# A nanobody against a PAS domain-containing protein

A tyrosine stands on a helix near the end of the target, a PAS domain-containing protein from Oceanospirillaceae. It offers a binder both a flat ring to lean on and a hydroxyl for hydrogen bonding. The structures and outcomes here are all computed, not measured, with binding predicted from a model's assessment of the interface.

Target sequence: MTQFEDFEALIGNANVGIHCVDKNGYIIYANAQELETLGYQRDEYIGHHVSEFEVEEGSLQQLMFLLNSMSTLENYPYKVKGKNGIKHIVFHSSIYQKEGEFVHTRCFGNEVDPAIFEVYQRLLAQ

Starting nanobody: DVQLQESGGGSVQAGGSLTLSCTASGLTFRYSLLGWYRQAPGKERELIATITYEGDTYYKDSVQGRFIITRDNTGDNTKSTVTLQMNRLKPEDTAVYYCNTFNLRTFKYTWGQGTRVTVSS

Folding the sequences together gives this model.
């Protein structure tokens, strides 16, 4: 049987931040790049509620509304509270469902400079 | 493969002006920001100006109103020239200036070699 690396090893070496959030808002997975970008140890991030990392009041509610309405988001600019300051992240996000029921999100994020983040914000507004 | 060819730079007294130019070739520039970063001694590299294919601009506050970024694309999208007109230069503008592209779809950065700008008081 031909095999590639197991999924955790493959995803863990990805050059993009990856995390998953369950139906109750708790982070259930983060790869090494996600933790490095945000500056957290695993126990400071995984198992915590996503609201702990919200920067702008209402931004998490907006994100969750859009993701639930559209099932996917592409190139979505979102500020995240990192250990050492605000991080400007551009997300691709989707919902994993099993038998029609929400299980968790799949979130892929790239940090960008604040000026580039603003470009994504302008593109989103139109 | 994106190729960046920078020109301009040099020394000027405070209050003077300089123009930096950069020609980018080799890729689909419709999805790319072209711009300029700078790095002063002992400081991190910072984005100072960027411009979209459509001509929308962003400037760091410290250069707003003094620096003007413009972009000229060829009709076949094989070349773009980005120009930074730097006016009313101050000693704190002294830095190495890097031409840069950023692809909005792939998140890929491409860097020029850097051009030194020195502003003496």
């Amino acid at each position: 049987m031909t095999q590639f690396e197991d999924f955790e090893a493959l995803i863990g070496n990805a050059n993009v931040g990856i995390h998953c959030v369950d139906k109750n808002g708790y982070i259930i997975y983060a790869n090494a790049q996600e933790l490095e970008t945000l500056g957290y140890q695993r126990d400071e991030y995984i198992g915590h509620h996503v609201s702990e990392f919200e920067v702008e009041e209402g931004s998490l509610q907006q994100l969750m509304f859009l993701l639930n309405s559209m099932s996917t988001l592409e190139n979505y600019p979102y500020k995240v509270k990192g250990k050492n300051g605000i991080k400007h992240i551009v997300f691709h996000s989707s919902i994993y469902q099993k038998e029609g029921e929400f299980v968790h999100t799949r979130c892929f994020g790239n940090e960008v400079d604040p000026a580039i983040f603003e470009v994504y914000q302008r593109l989103l507004a139109q | 493969d994106v190729q960046l060819q920078e020109s301009g730079g040099g020394s000027v007294q405070a209050g003077g002006s300089l123009t930096l130019s950069c020609t980018a070739s080799g890729l689909t520039f419709r999805y790319s920001l072209l711009g300029w970063y700078r790095q002063a001694p002992g400081k991190e590299r910072e984005l100072i100006a960027t411009i979209t294919y459509e001509g929308d601009t962003y400037y760091k506050d410290s250069v707003q109103g003094r620096f003007i970024i413009t972009r000229d694309n060829t009709g076949d999208n094989t070349k773009s020239t980005v120009t930074l007109q730097m006016n009313r230069l101050k000693p704190e503008d002294t830095a190495v200036y890097y031409c840069n592209t950023f692809n909005l779809r792939t998140f890929k950065y491409t860097w020029g070699q850097g051009t030194r700008v020195t502003v003496s008081s």

Numbering runs sequentially along each chain and follows no antibody scheme. The tyrosine is target Y120, which shares its helix with A115, I116, E118, V119 and R122. Beside the helix lie the target's loop residues V112 and D113 and strand residues N75, V90, H92 and N110. Each trial changes the baseline, the best nanobody so far, and is compared with it.

## The loops over the helix

Trial 1, L33N + F102G + L104I, is a much poorer predicted binder, with no reliable placement on the target. In the baseline, L33 in CDR1 covers target I116 and V119. In CDR3, F102 covers target I116 and Y120, while L104 touches V119 and Y120 and hydrogen-bonds to the latter through its backbone. A polar amide and a glycine plausibly strip away nonpolar cover, though no single change can be blamed.

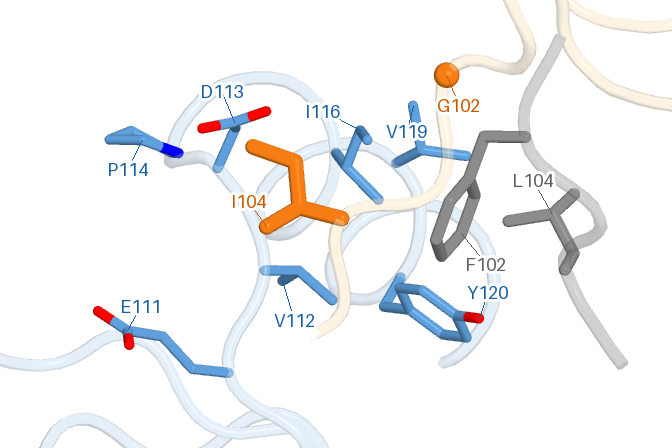
L104I and F102G laid onto the baseline pose near target I116, V119 and Y120, with old side chains gray, new ones orange and target residues blue. The close-ups each come from a single predicted structure, whose polar contacts are dashed; the text follows the consensus of the predictions, so the two can differ.

Trial 2 combines L33V + T52F and gives a much poorer predicted binder, whose position is uncertain. Valine shortens the side chain over target I116 and V119, while phenylalanine adds a ring where T52, in CDR2, only grazes V119. Both are nonpolar like the surface they face, and the contacts do not explain the loss.

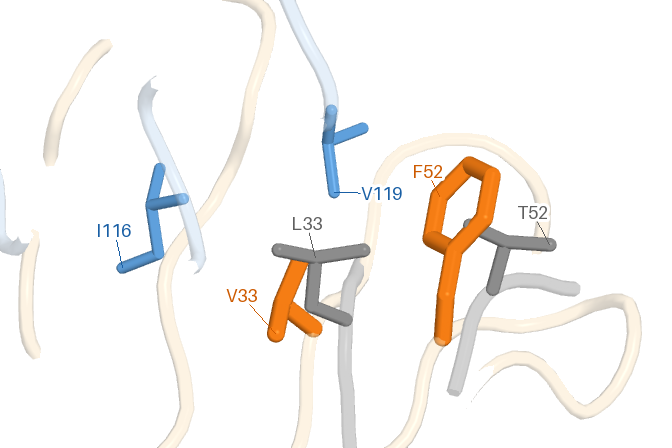
L33V and T52F beside target I116 and V119.

With T52N + T106S + F107H, trial 3 is a much poorer predicted binder and finds no convincing fit. Baseline T52 scarcely reaches the target, and T106 has no lasting contact. F107, in CDR3, lies against target V90, N110, V112 and Y120. Histidine makes that ring smaller and more polar, but its effect cannot be separated from the others.

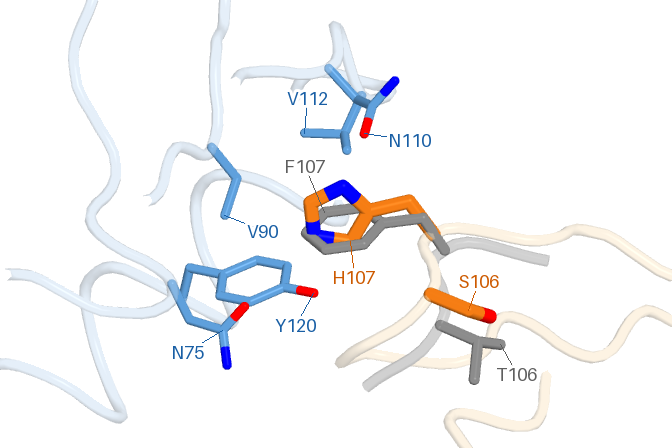
F107H and T106S with target V90, N110, V112 and Y120.

Trial 4, L33Y + F102Y + Y109Q, also yields a much poorer predicted binder that the model cannot place with confidence. All three original side chains rest on target I116, including Y109 in CDR3. The changes bring hydroxyls and an amide to a hydrocarbon side chain that cannot hydrogen-bond with them, and the added bulk at 33 may cause crowding.

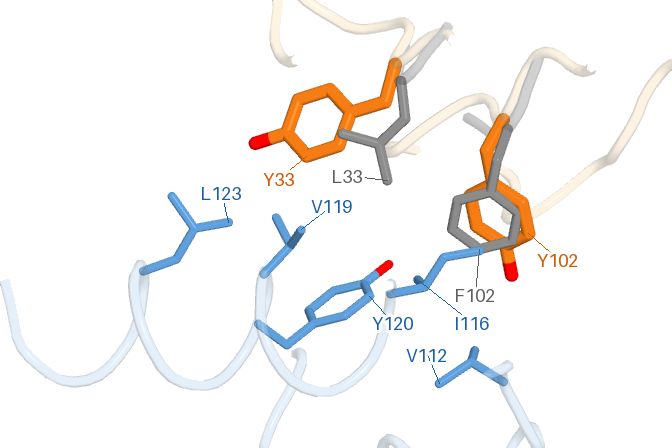
F102Y and L33Y laid onto the baseline pose near target I116, V119 and Y120.

In trial 5, Y58V + F102I + F107S makes a much poorer predicted binder with no dependable bound structure. Three aromatic rings go at once: Y58 in CDR2 from target E118, F102 from I116 and Y120, and F107 from the patch around V90. The smaller replacements may leave too little surface in contact.

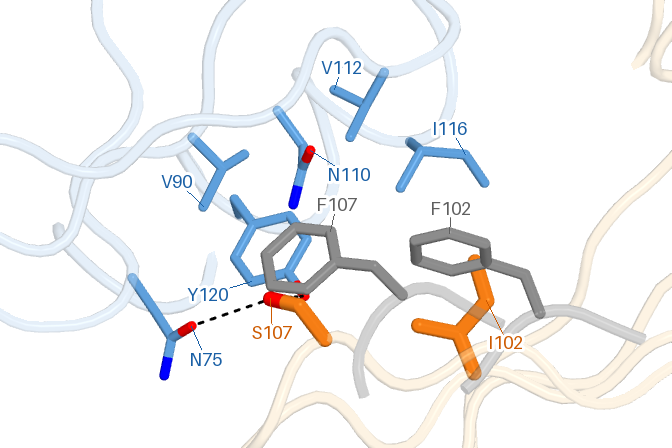
F107S and F102I with target V90, N110, I116 and Y120.

## The flanks of the site

Trial 6 makes the single change Y58E, and the result is a much poorer predicted binder without a well-defined position. The baseline tyrosine lies against target E118. Glutamate would put one negative charge beside another, so repulsion is a reasonable inference, although the lost ring may also matter in this baseline.

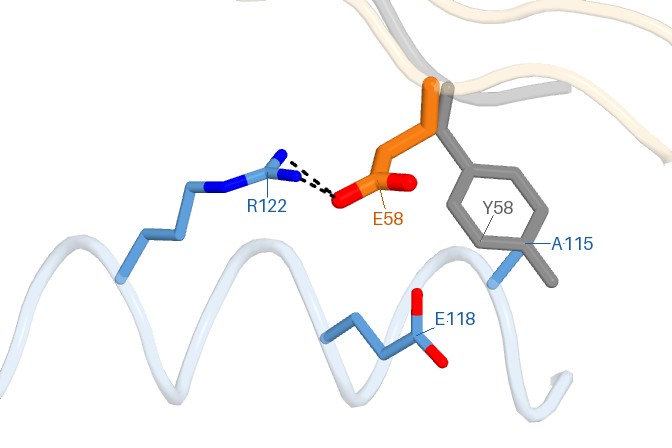
Y58E with target A115, E118 and R122.

L104R + Y109L, in trial 7, produces a much poorer predicted binder, again with no trustworthy placement. Arginine puts a long, charged side chain where leucine meets target V119 and Y120, and leucine replaces the ring on target I116. Burying a charge could be costly, but the trial does not isolate that effect.

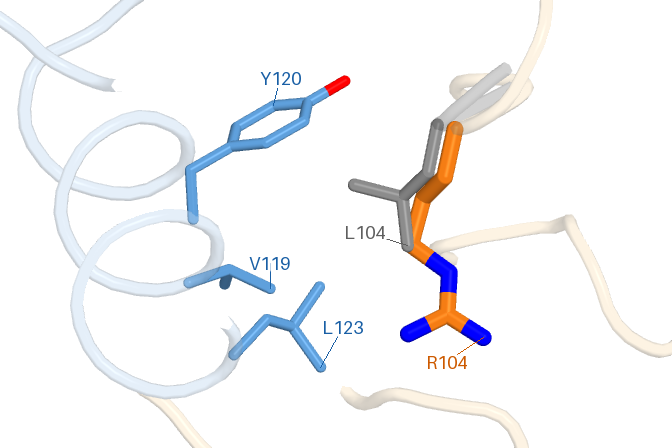
L104R laid onto the baseline pose beside target V119, Y120 and L123.

Trial 8, F107Q, is about as good a predicted binder as the baseline. Glutamine keeps the contact with target V90, gives up those with V112 and Y120, and hydrogen-bonds to N75 and N110. The new bonds appear to offset the lost packing, suggesting that this partly polar patch accepts more than one chemistry. The baseline keeps F107.

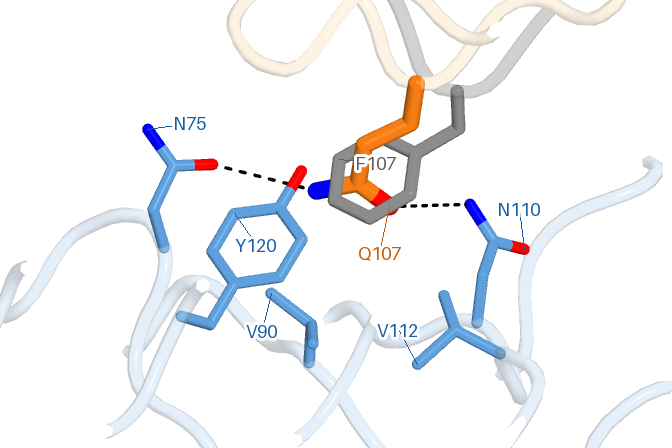
F107Q among target N75, V90, N110, V112 and Y120.

Trial 9 pairs T52S + Y58G and is a much poorer predicted binder, with its position unresolved. Serine trims a residue that only brushes target V119, and glycine removes the side chain that meets target E118. Together they may leave CDR2 too little hold on the helix.

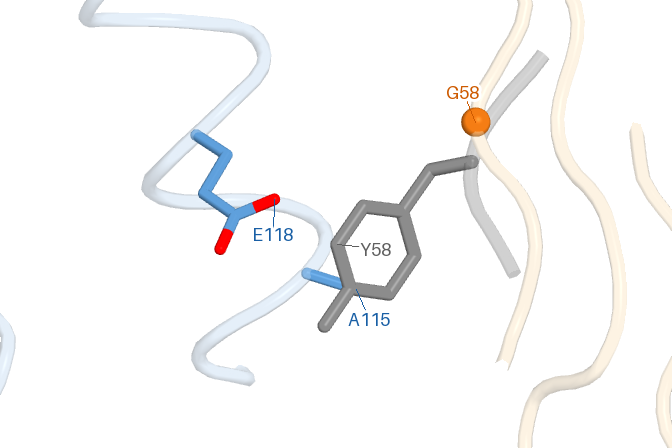
Y58G near target A115 and E118.

A combination of T57P + Y58E + F102Y makes trial 10 a much poorer predicted binder that lacks a credible fit. Proline constrains the CDR2 backbone at a position with no regular target contact, and tyrosine adds a hydroxyl near target I116 and Y120. Y58E, beside target E118, causes a large drop by itself, so little can be learned about its companions.

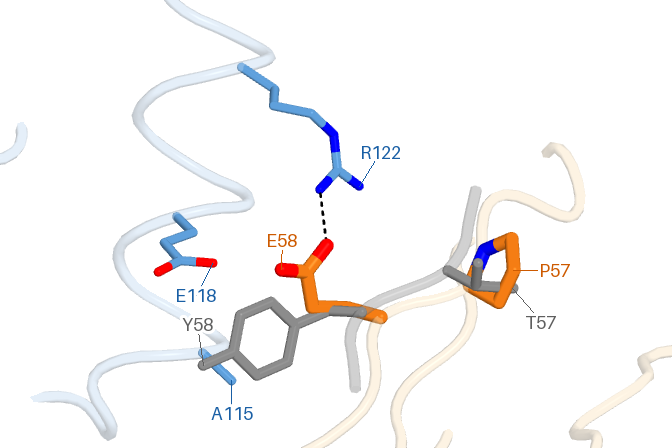
Y58E and T57P with target A115, E118 and R122.

## CDR2 and CDR3 on either side of the helix

Trial 11, T50I, is a better predicted binder. Threonine at this CDR2 position makes no consistent contact, whereas isoleucine reaches target A115 and I116. Exchanging a hydroxyl for a longer hydrocarbon branch suits these nonpolar residues and probably fills spare room. The nanobody's framework residue Y37 stops packing against target D113, evidently an affordable loss. T50I joins the baseline.

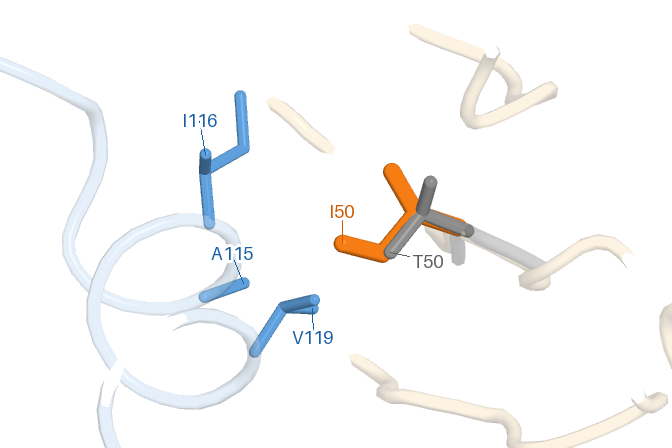
T50I with target A115, I116 and V119.

In trial 12, Y58G leaves the nanobody a comparable predicted binder. In the new baseline, Y58 touches target E118, V119 and R122, and glycine keeps none of these contacts. The ring thus seems dispensable here. Trial 9 differs in having both T52S and the original T50, and either could account for the contrast. Y58G is not retained.

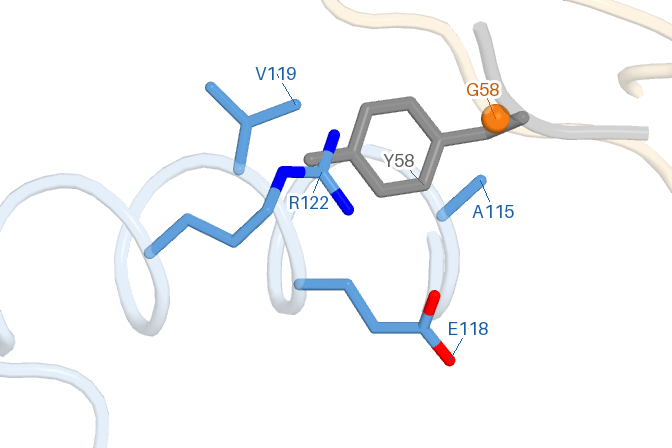
Y58G with target A115, E118, V119 and R122.

Trial 13 introduces L104Y alone and gives a much poorer predicted binder, which cannot be placed reliably. Baseline L104 rests against target Y120 and hydrogen-bonds to it through the backbone. Tyrosine has the same backbone atoms, but its large ring may keep the loop from sitting where that bond can form. With the isoleucine and arginine variants, this suggests a position sensitive to shape.

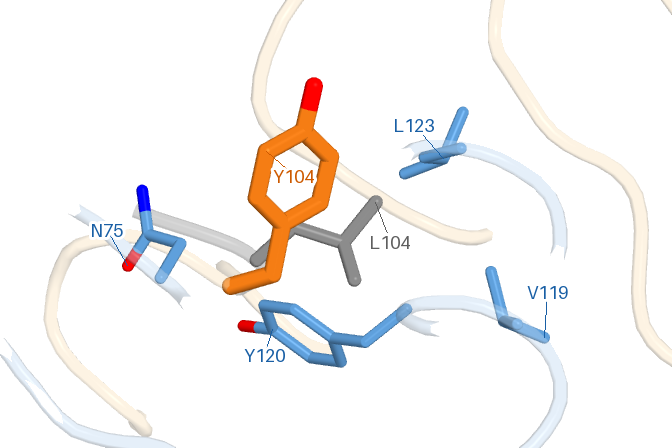
L104Y with target N75, V119, Y120 and L123.

With F107Y, trial 14 is neither a better nor a poorer predicted binder. The added hydroxyl hydrogen-bonds to target N75 and H92, and the ring touches V90, H92, N110 and Y120 but no longer V112. Nanobody Y37 also regains its packing on target D113. The extra bonds bring no net gain, perhaps because they only replace bonds to water. F107 stays.

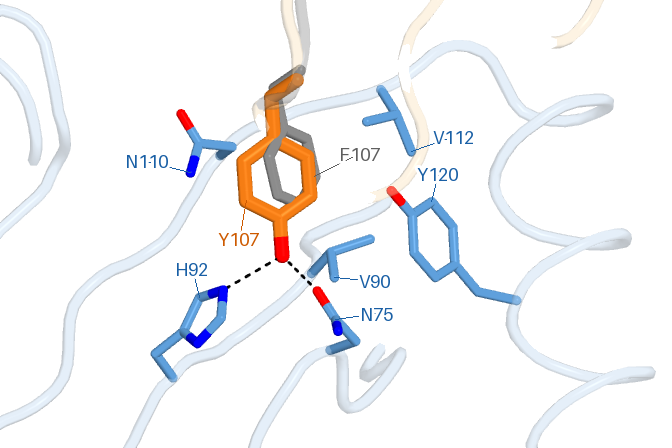
F107Y among target N75, V90, H92, N110, V112 and Y120.

Trial 15, F29A + Y58I, gives a better predicted binder. Position 29 in CDR1 has no stable target contact before or after. I58 keeps the contacts with target E118 and R122 and exchanges V119 for A115, a small nonpolar neighbor that suits a compact branched side chain. This makes Y58I the more visible explanation, but an indirect effect of F29A is possible. Both are carried forward.

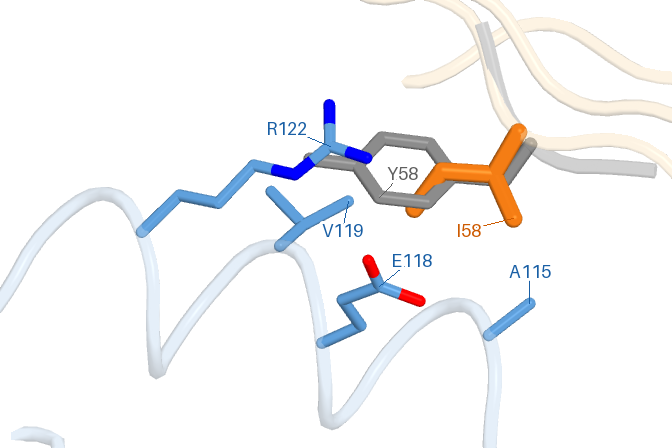
Y58I with target A115, E118, V119 and R122.

## The helix around target R122

In trial 16, L33V + T52W + Y109H makes a better predicted binder. W52 keeps the contact with target V119 and extends to R122, where a broad indole ring can lie against the arginine side chain. V33 holds target I116 but releases V119, and H109 leaves I116. Nanobody I50 also loses target I116, and I58 loses R122.

The tryptophan may outweigh these losses, though no variant isolates it. Trial 2 makes a similar small-and-large exchange with the opposite outcome, so the choice of ring or the surrounding changes probably matter. All three changes enter the baseline.

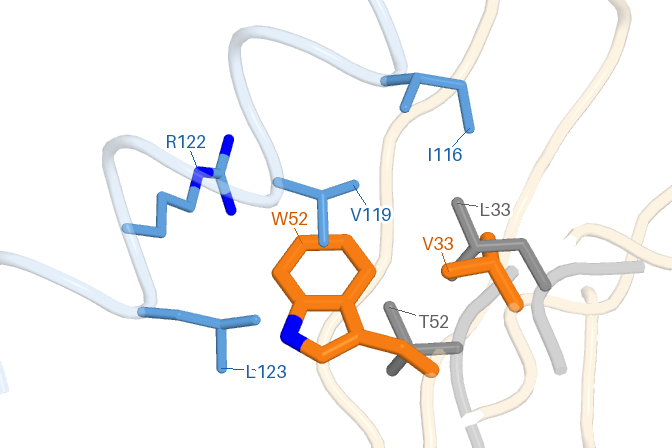
L33V and T52W with target I116, V119, R122 and L123.

Trial 17, T57N + I58L + F102H, is a much poorer predicted binder. The backbone of baseline T57 hydrogen-bonds to target R122, whereas N57 only skims that residue. L58 keeps target E118 and adds A115. H102 stays on target I116 but trades packing against Y120 for a hydrogen bond. The lost backbone bond and the more polar ring beside I116 are both plausible causes.

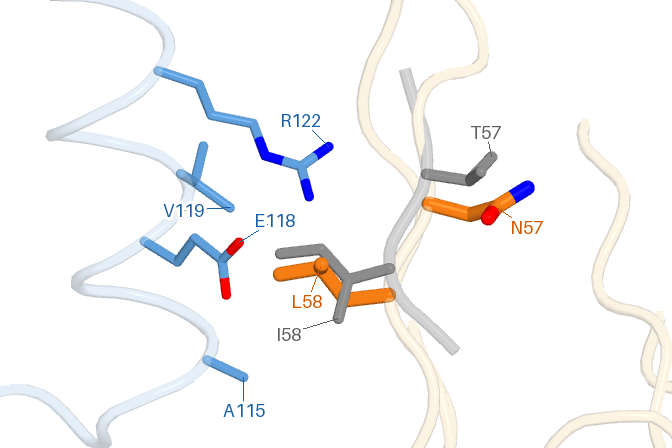
I58L and T57N with target A115, E118, V119 and R122.

From W52Y + F107Y + H109N, trial 18 yields a much poorer predicted binder. Y52 loses target R122 and hardly reaches V119, although nanobody I58 regains R122. Y107 keeps the phenylalanine's contacts and adds hydrogen bonds to target N75 and H92, while position 109 remains out of steady contact. Since F107Y alone is neutral on an earlier baseline, losing the indole is the likeliest cause, though unproven.

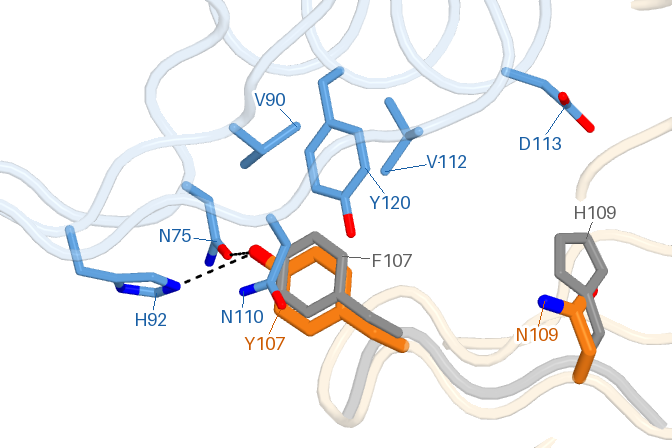
F107Y and H109N with target N75, V90, H92, N110, V112 and Y120.

## The complete interface

The best design is that of trial 16, which carries F29A + L33V + T50I + T52W + Y58I + Y109H. It is a much better predicted binder than the starting nanobody, and its interface is modelled with confidence.

Final nanobody: DVQLQESGGGSVQAGGSLTLSCTASGLTARYSVLGWYRQAPGKERELIAIIWYEGDTIYKDSVQGRFIITRDNTGDNTKSTVTLQMNRLKPEDTAVYYCNTFNLRTFKHTWGQGTRVTVSS

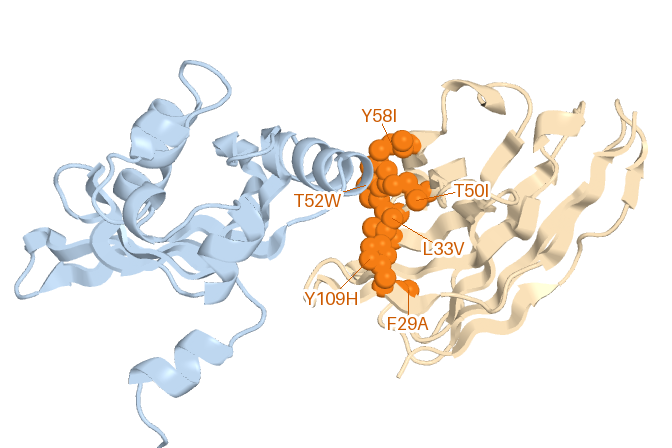
The final complex, with the target pale blue, the nanobody pale orange and side chains that differ from the start as orange spheres.

The predictions favor nonpolar cover along the target's helix. Nanobody V33 and F102 cover target I116, and F102 and L104 meet target Y120, with L104 adding a backbone hydrogen bond. Phenylalanine at 102 and leucine at 104 are best kept. Every variant that replaces either is a much poorer predicted binder, although only L104Y is tested alone.

In CDR2, the predictions favor isoleucine at 50 beside target A115, the only gain traced to a single change. They also favor tryptophan at 52 across target V119 and R122, threonine at 57 with its backbone bonded to R122, and an uncharged isoleucine at 58 beside E118. The support for these comes from combined changes.

Nanobody position 107, facing target V90 and N110, is more permissive: phenylalanine, tyrosine and glutamine each serve about equally where compared directly. The choices to avoid, on these predictions, are an acid at 58 beside target E118, a bulky ring at 104, and combinations that shrink the side chain at 102 or make it polar.